# Substitutions in a helical minibinder against peptide deformylase

Peptide deformylase is the enzyme that removes the formyl group from the start of newly made proteins. The site in question combined a stretch of loop with a helix and tail near the end of the target chain.

Target sequence (possibly one domain of the protein): MQPKSTTHDCKIAQLGHPILKTRAQEVESILSPDCQTLIKEMMATVEQAGGVGIAAPQIYQSLRIFIMCSKPNARYPNAPLMAPTAIINPEITGFSAELEKDWEGCLSVPSMRGFVPRHREITVRYTDQLGTLKTAVYEGFIARIFQHELDHLNGLTFVDRLDSNQDLVSESYWYQHYATKL

Starting 71-residue binder: SRREEELAEEAKRLFREFARLLQEKLRKGEISDEEFEEYEELADQIVAYQMKGDYESAIRLTREVIERLRR

Predicted structure:
């Protein structure tokens, strides 16, 4: 038995809500108390959900902020461990030609998994929580997280990235047929 | 500290061994889907200990799940 009624369940925007279909607005005052409080709330939300990322639109904030916190897991034991990192006003400035497909889940698309193509390597630019401009090259799992969360800021979910609706499955079906495959 | 760094590296090494064993057992059909879910939850707990810097608890739990998998 799995109780699901929590404040975070009520606080997570679900697929169909207009905020998930809207381009989020640039953050103008990163160091403001309001922005810093939002970042803390987002980090707490993703931690409680056991997730590796969350975007501000998912908690009803139409702002260009997401949290990225890659961590090892049973399927990807070599995934880099990173502290929760706020990514503000992000931009992808370069993409690898190579795509990789892998399974994704999302707090805003409950009980479903999608087999989603993403660029294997990306070059990015963003502002951090301290207001410092950053450039980075991400690959693999981190690149997948970044692309997934950036899509939320552009009014997209992983469902919009599927090659075919046949690549979307229920989570129970996924556990039975795909969770054991690498 | 050097000791803390050594514990962190040991925790990572053991976690990779646990994941390797778990994936092998799944591929061979030696554990059920329900058991896989339970091990995924334990994996998340182990990583949570690592993120807190509690490498001793991470190591202890990882060794316990490896032993369980090897039975």
């Amino acid at each position: 038995m799995q109780p699901k009624s929590t404040t975070h369940d009520c606080k997570i925007a679900q697929l169909g809500h207009p905020i998930l279909k809207t381009r989020a607005q640039e953050v103008e005052s990163i160091l403001s108390p309001d922005c810093q409080t939002l970042i803390k709330e987002m980090m707490a939300t993703v931690e409680q959900a056991g997730g590796v990322g969350i975007a501000a639109p998912q908690i009803y904030q139409s702002l260009r902020i997401f949290i990225m916190c890659s961590k090892p897991n049973a399927r990807y034991p070599n995934a880099p461990l990173m502290a929760p990192t706020a990514i503000i006003n992000p931009e992808i400035t370069g993409f690898s030609a190579e795509l990789e497909k892998d399974w994704e889940g999302c707090l805003s698309v409950p009980s479903m998994r999608g087999f989603v193509p993403r660029h294997r390597e990306i070059t990015v630019r963003y502002t951090d929580q301290l207001g410092t401009l950053k450039t980075a090259v991400y690959e693999g799992f981190i690149a997948r997280i970044f692309q997934h969360e950036l899509d939320h800021l552009n009014g997209l979910t992983f469902v919009d990235r599927l090659d075919s609706n046949q690549d979307l499955v229920s989570e129970s079906y996924w556990y039975q047929h795909y969770a054991t495959k690498l | 500290s050097r000791r803390e760094e050594e514990l962190a590296e040991e925790a990572k090494r053991l976690f990779r061994e646990f994941a390797r064993l778990l994936q092998e057992k799944l591929r061979k059909g030696e554990i059920s889907d329900e058991e896989f879910e339970e091990y995924e939850e334990l994996a998340d707990q182990i990583v949570a200990y690592q993120m807190k810097g509690d490498y001793e608890s991470a190591i202890r739990l990882t060794r316990e799940v490896i032993e369980r998998l090897r039975r």

No experimental measurements were involved, so all structures and outcomes here are computational predictions. Each mutant was made from the running best, initially the starting binder, and compared with it.

## F36->I and E40->L

Both positions lay on the binder's second helix, where F36 packed against target Y175 and A179, and E40 hydrogen-bonded to Y175. The mutant was predicted to bind far worse. It had no reliable pose, and the loss of either the ring or the polar group could have been responsible.

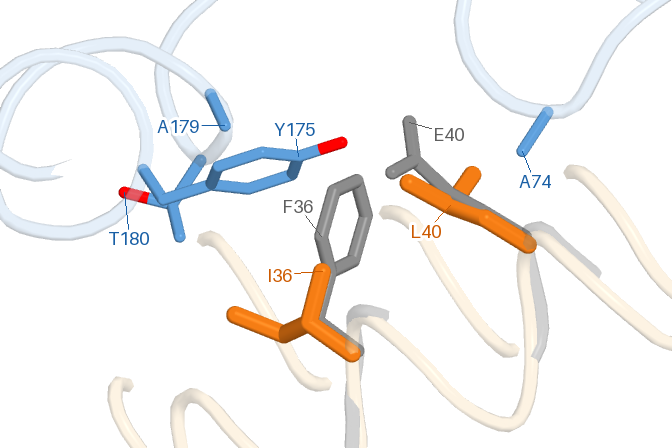
F36->I and E40->L overlaid on the earlier pose near target Y175 and A179, with old side chains gray, new ones orange and target residues blue. These views use one predicted model apiece and draw its polar contacts as dashes; the discussion ignores those that don't recur across predictions.

## L26->T and V47->Y

The binder's L26, on the first helix, touched target T180, while V47, on the second, rested against target K71 and P72. Predicted affinity fell sharply. No dependable placement emerged. Threonine may have offered too little nonpolar surface, or tyrosine may have crowded the loop.

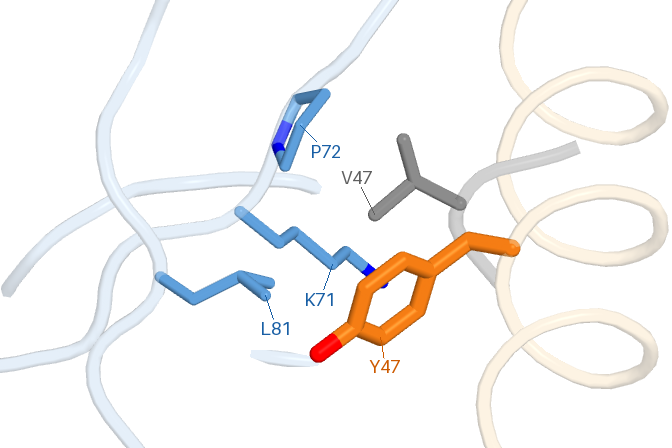
V47->Y beside target K71, P72 and L81.

## E40->I

This substitution changed only the glutamate that hydrogen-bonded to target Y175. It was computed to be strongly unfavorable, and the binder's position became uncertain. Isoleucine's side chain cannot form hydrogen bonds, a plausible cause, although its branched shape also suits helices less well than leucine's.

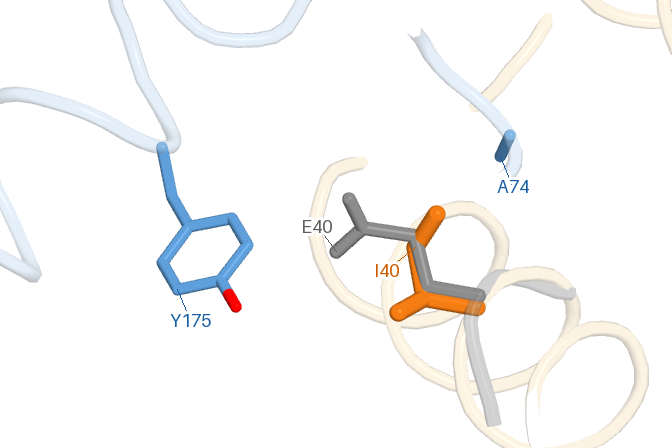
E40->I superimposed on the earlier pose, with target A74 and Y175.

## E40->L

Leucine now replaced that same partner of target Y175. This mutant underperformed badly in silico and lacked a convincing pose. Since leucine is comfortable in helices, the missing carboxylate seemed the better explanation for both single substitutions. E40->L alone could also have accounted for the first mutant's result.

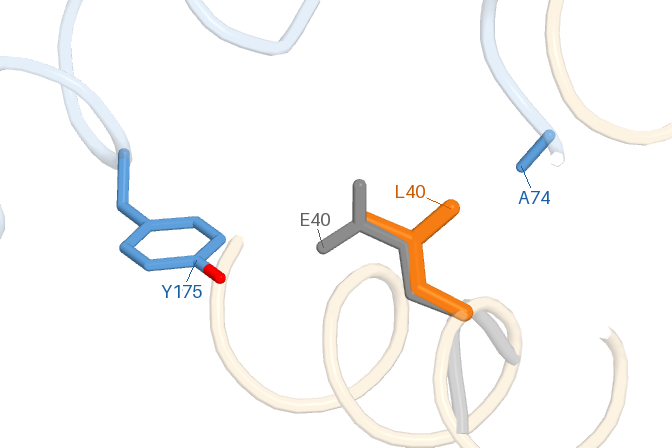
E40->L laid onto the earlier pose, next to target A74 and Y175.

## F15->L and L26->Y

On the binder's first helix, F15 lay against target P72, N73 and P77, and L26 met target T180. Predicted affinity was much lower, with no trustworthy complex to inspect. Aromatic rings often pack well on prolines, so leucine may have covered this loop poorly, but the larger residue at 26 was also a suspect.

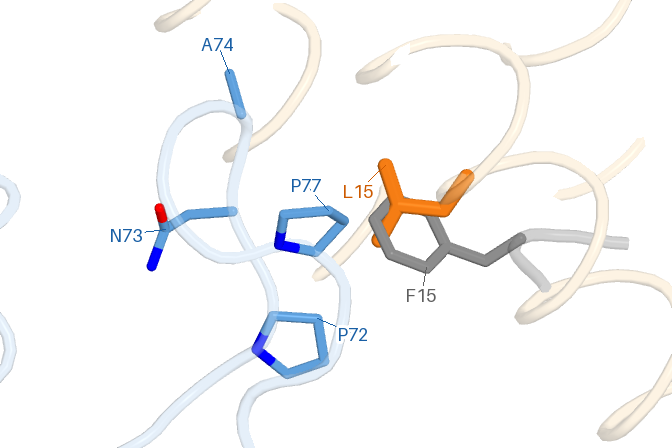
F15->L with target P72, N73, A74 and P77.

## F15->Y and F36->N

The binder's F15, which contacted target P72, N73 and P77, acquired a hydroxyl, while F36, which contacted Y175 and A179, became a small amide. The pair was predicted to bind much worse. The model found no settled pose. Lost packing at 36 was a plausible reason, though tyrosine at 15 was never tested separately.

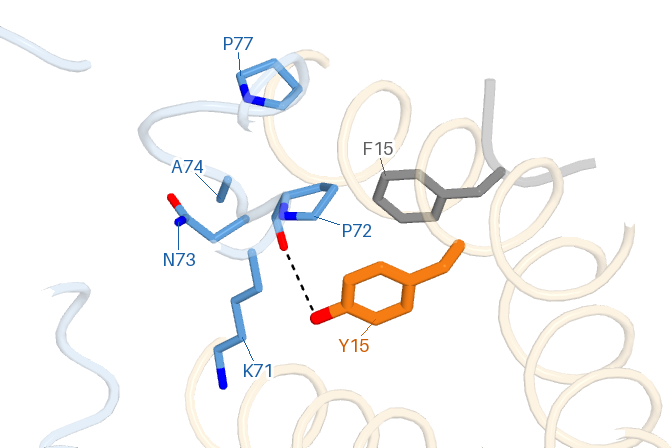
F15->Y alongside the target loop residues K71, P72, N73, A74 and P77.

## F15->W

Here the ring facing target P72, N73 and P77 was enlarged to an indole. Predicted affinity rose, and the mutant became the running best.

W15 kept all three contacts and added a hydrogen bond to the backbone of target P77. Tryptophan probably suited the spot because it combines a broad face with an NH donor. The pose also shifted: binder F36 gained target A74 and R75, and E40 now packed on A74 and formed a salt bridge with R75. Binder Q23 lost its hydrogen bond to the A74 backbone.

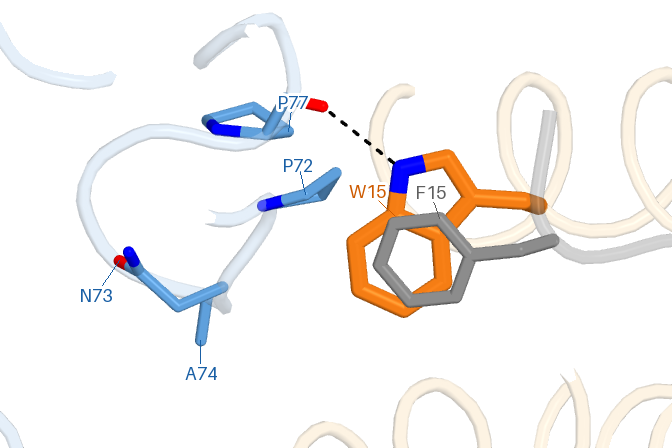
F15->W among target P72, N73, A74 and P77.

## Q23->F and R27->K

In the shifted pose, the binder's first helix placed Q23 against target A179, T180 and L182, and R27 against T180. Predicted affinity was essentially unchanged, so neither substitution was kept. F23 contacted target P77, A179 and L182, while K27 reached Q176 and T180. The new contacts may simply have offset those lost.

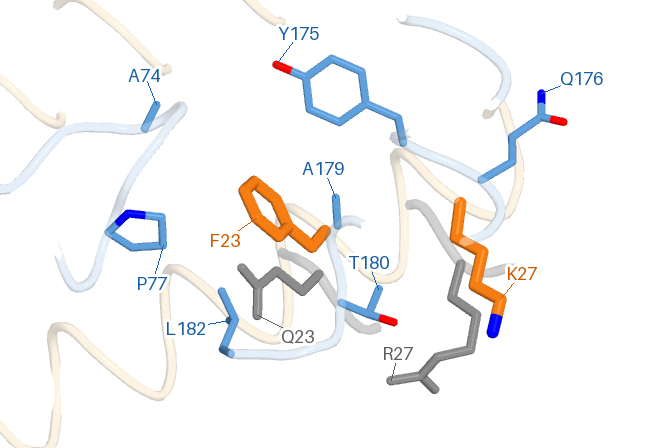
Q23->F and R27->K near target P77, Q176, A179, T180 and L182.

## L26->A and F36->K

Binder L26 now packed against target Y175, and F36 against A74, R75 and Y175. The combination was computed to be highly unfavorable, leaving no reliable binding mode. Both substitutions removed nonpolar bulk around Y175, and lysine would have put a positive charge near R75. Either effect might have sufficed.

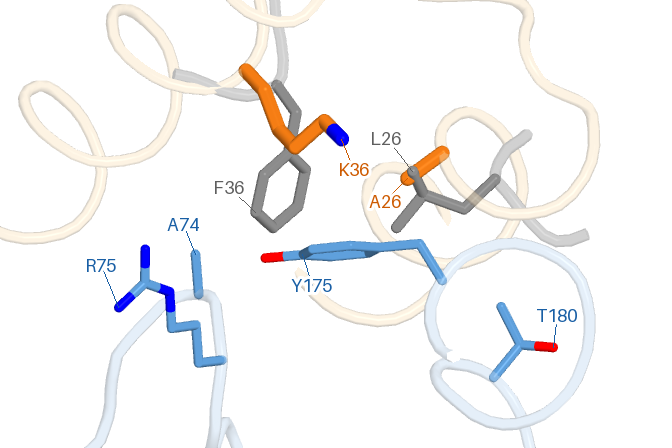
L26->A and F36->K with target A74, R75 and Y175.

## R27->K

The binder arginine touching target T180 was exchanged for lysine on its own. The mutant performed about equally in silico and was not carried forward. K27 still touched T180, although binder Q23 lost contact with target L182. Arginine's guanidinium apparently offered nothing special here.

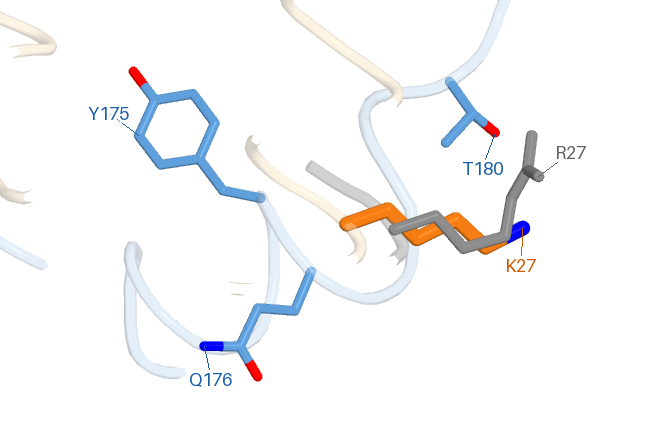
R27->K beside target Y175, Q176 and T180.

## E40->I with W15 present

This substitution was revisited with binder E40 now packing on target A74 and forming a salt bridge to R75. Predicted affinity dropped steeply, and no pose could be trusted. The glutamate's partner had changed, but in both settings isoleucine removed a polar interaction, which likely explained the shared result.

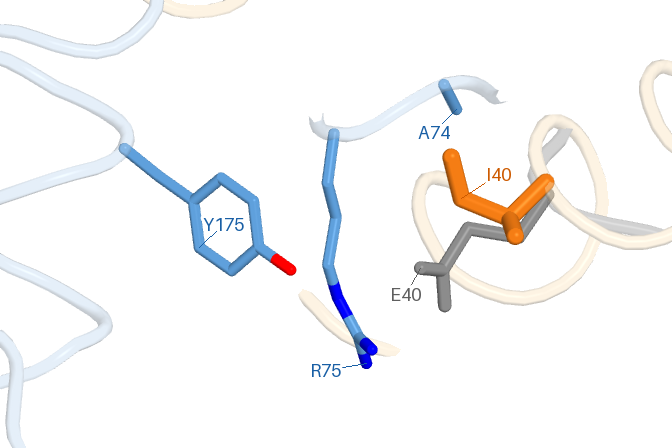
E40->I overlaid on the earlier pose, with target A74, R75 and Y175.

## Q23->F and D44->A

Binder Q23 contacted target A179, T180 and L182, whereas D44, on the second helix, only grazed N73. This mutant was predicted to bind better and became the running best.

The pose moved again, with F23 nestled among target P77, W174, Y175 and A179, a largely nonpolar group well suited to a phenyl ring. A44 made no persistent contact. Binder R27 gained target Q176, and E37 gained K4. Because Q23->F had given no benefit alongside R27->K, removing the aspartate may have helped the ring settle, but neither substitution was tested alone.

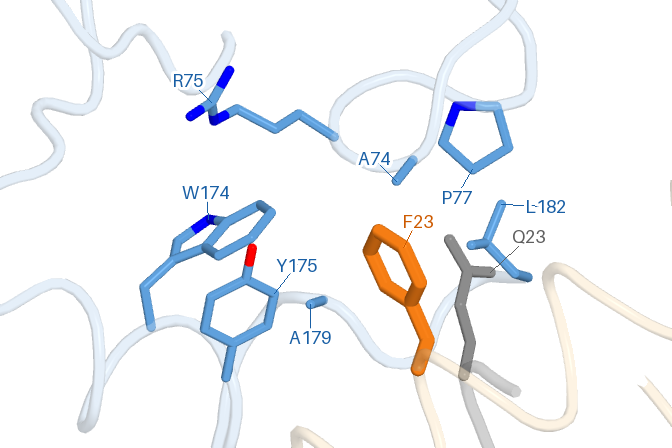
Q23->F amid target P77, W174, Y175 and A179.

## R27->Y and E37->F

Aromatic residues replaced binder R27, which packed on target Y175 and Q176, and second-helix E37, which touched target K4. The mutant underperformed by a wide margin in silico. Its placement was unresolved. Rigid rings may have fitted poorly where flexible, charged side chains had been, though their effects could not be separated.

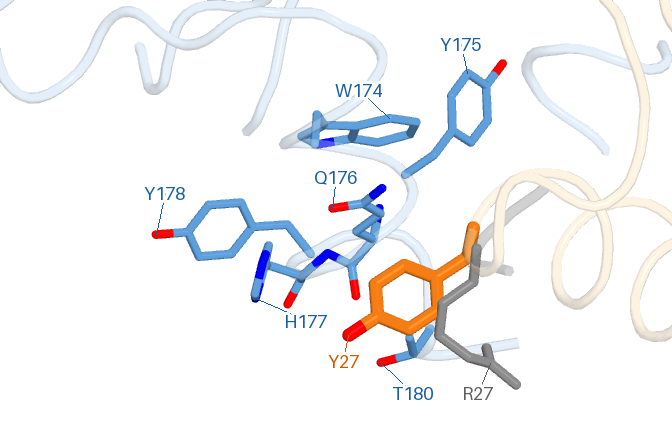
R27->Y superimposed on the earlier pose, near target W174, Y175 and Q176.

## R27->K and Y39->L

Binder R27 lay against target Y175 and Q176, while Y39, on the second helix, just brushed A74. Predicted affinity was higher, and both substitutions entered the running best.

K27 retained only Q176, and L39 had no consistent target contact, so the contacts did not explain the gain. The earlier neutral result for R27->K hinted at a role for Y39->L, but it came from a different pose.

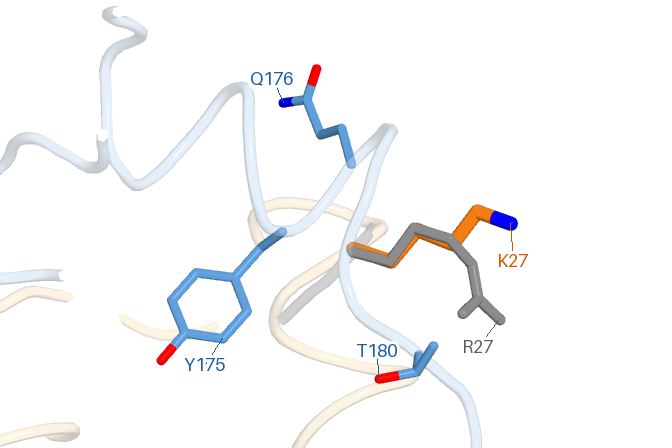
R27->K with target Y175, Q176 and T180.

## A19->Y and L22->W

Two first-helix residues were enlarged: A19, which sat against target P77, and L22, which sat against A74. The result was predicted to bind far worse, with no credible docking arrangement. One or both rings probably needed more room than this close approach to the loop allowed.

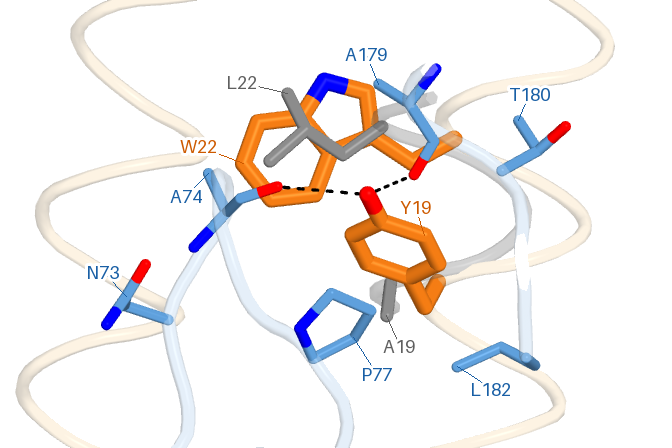
A19->Y and L22->W near target N73, A74 and P77.

## F23->H and F36->Y

Binder F23 packed among target P77, W174, Y175 and A179, and F36 lay on A74 and R75. Predicted affinity fell heavily. No well-defined pose remained. Both replacements stayed aromatic but added polar atoms, which may have been costly to bury at either position.

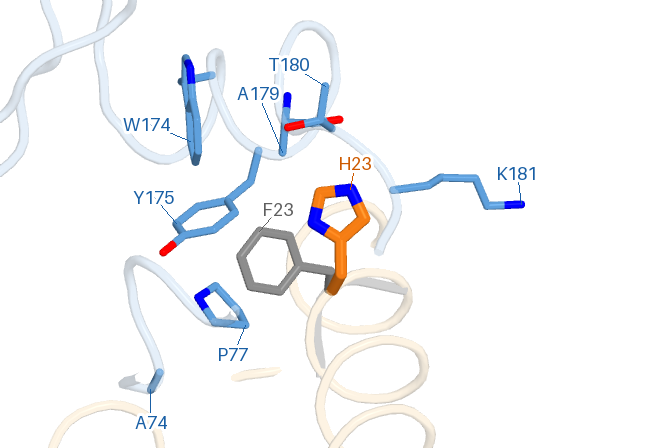
F23->H laid onto the earlier pose, with target P77, W174, Y175 and A179.

## The resulting design

The best design overall came from the R27->K and Y39->L mutant, which also carried F15->W, Q23->F and D44->A. It was predicted to bind far better than the starting binder, and its interface was modelled with confidence.

Final sequence: SRREEELAEEAKRLWREFARLLFEKLKKGEISDEEFEELEELAAQIVAYQMKGDYESAIRLTREVIERLRR

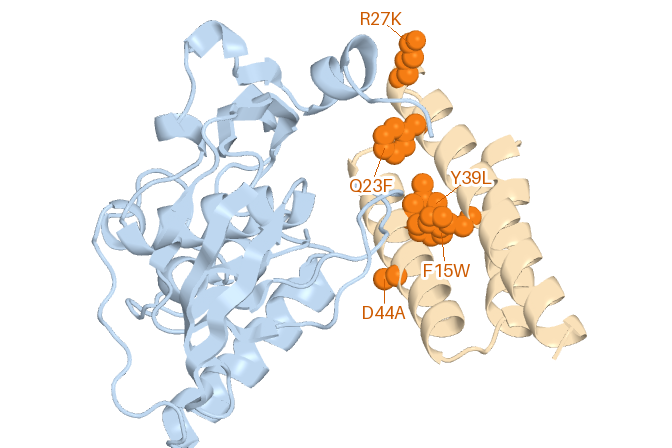
The whole final complex, with the target pale blue, the binder pale orange and side chains that differ from the start shown as orange spheres.

## What this target wants from a binder

The predictions favored two helices covering the target's K71 to P77 loop and the region around Y175. The clearest single-residue evidence was for tryptophan at binder position 15, packing on the loop and hydrogen-bonding to the P77 backbone, and for glutamate at 40, paired with target R75.

Evidence from paired substitutions supported phenylalanine at 23 among target P77, W174, Y175 and A179, phenylalanine at 36 over A74 and R75, and leucine at 26 against Y175. Compact nonpolar residues lined the loop, with binder A19 on P77, L22 and A43 on A74, and V47 on P72, while M51 reached target L81. Position 27 accepted lysine or arginine near Q176. Binder L39 and A44 accompanied predicted gains without steady target contacts.

Above all, the predictions argued against replacing E40 with an aliphatic residue. More tentatively, since these changes came in pairs, they disfavored bulky rings at 19, 22, 27, 37 and 47, smaller or aromatic replacements for L26, and added polarity at F23 or F36.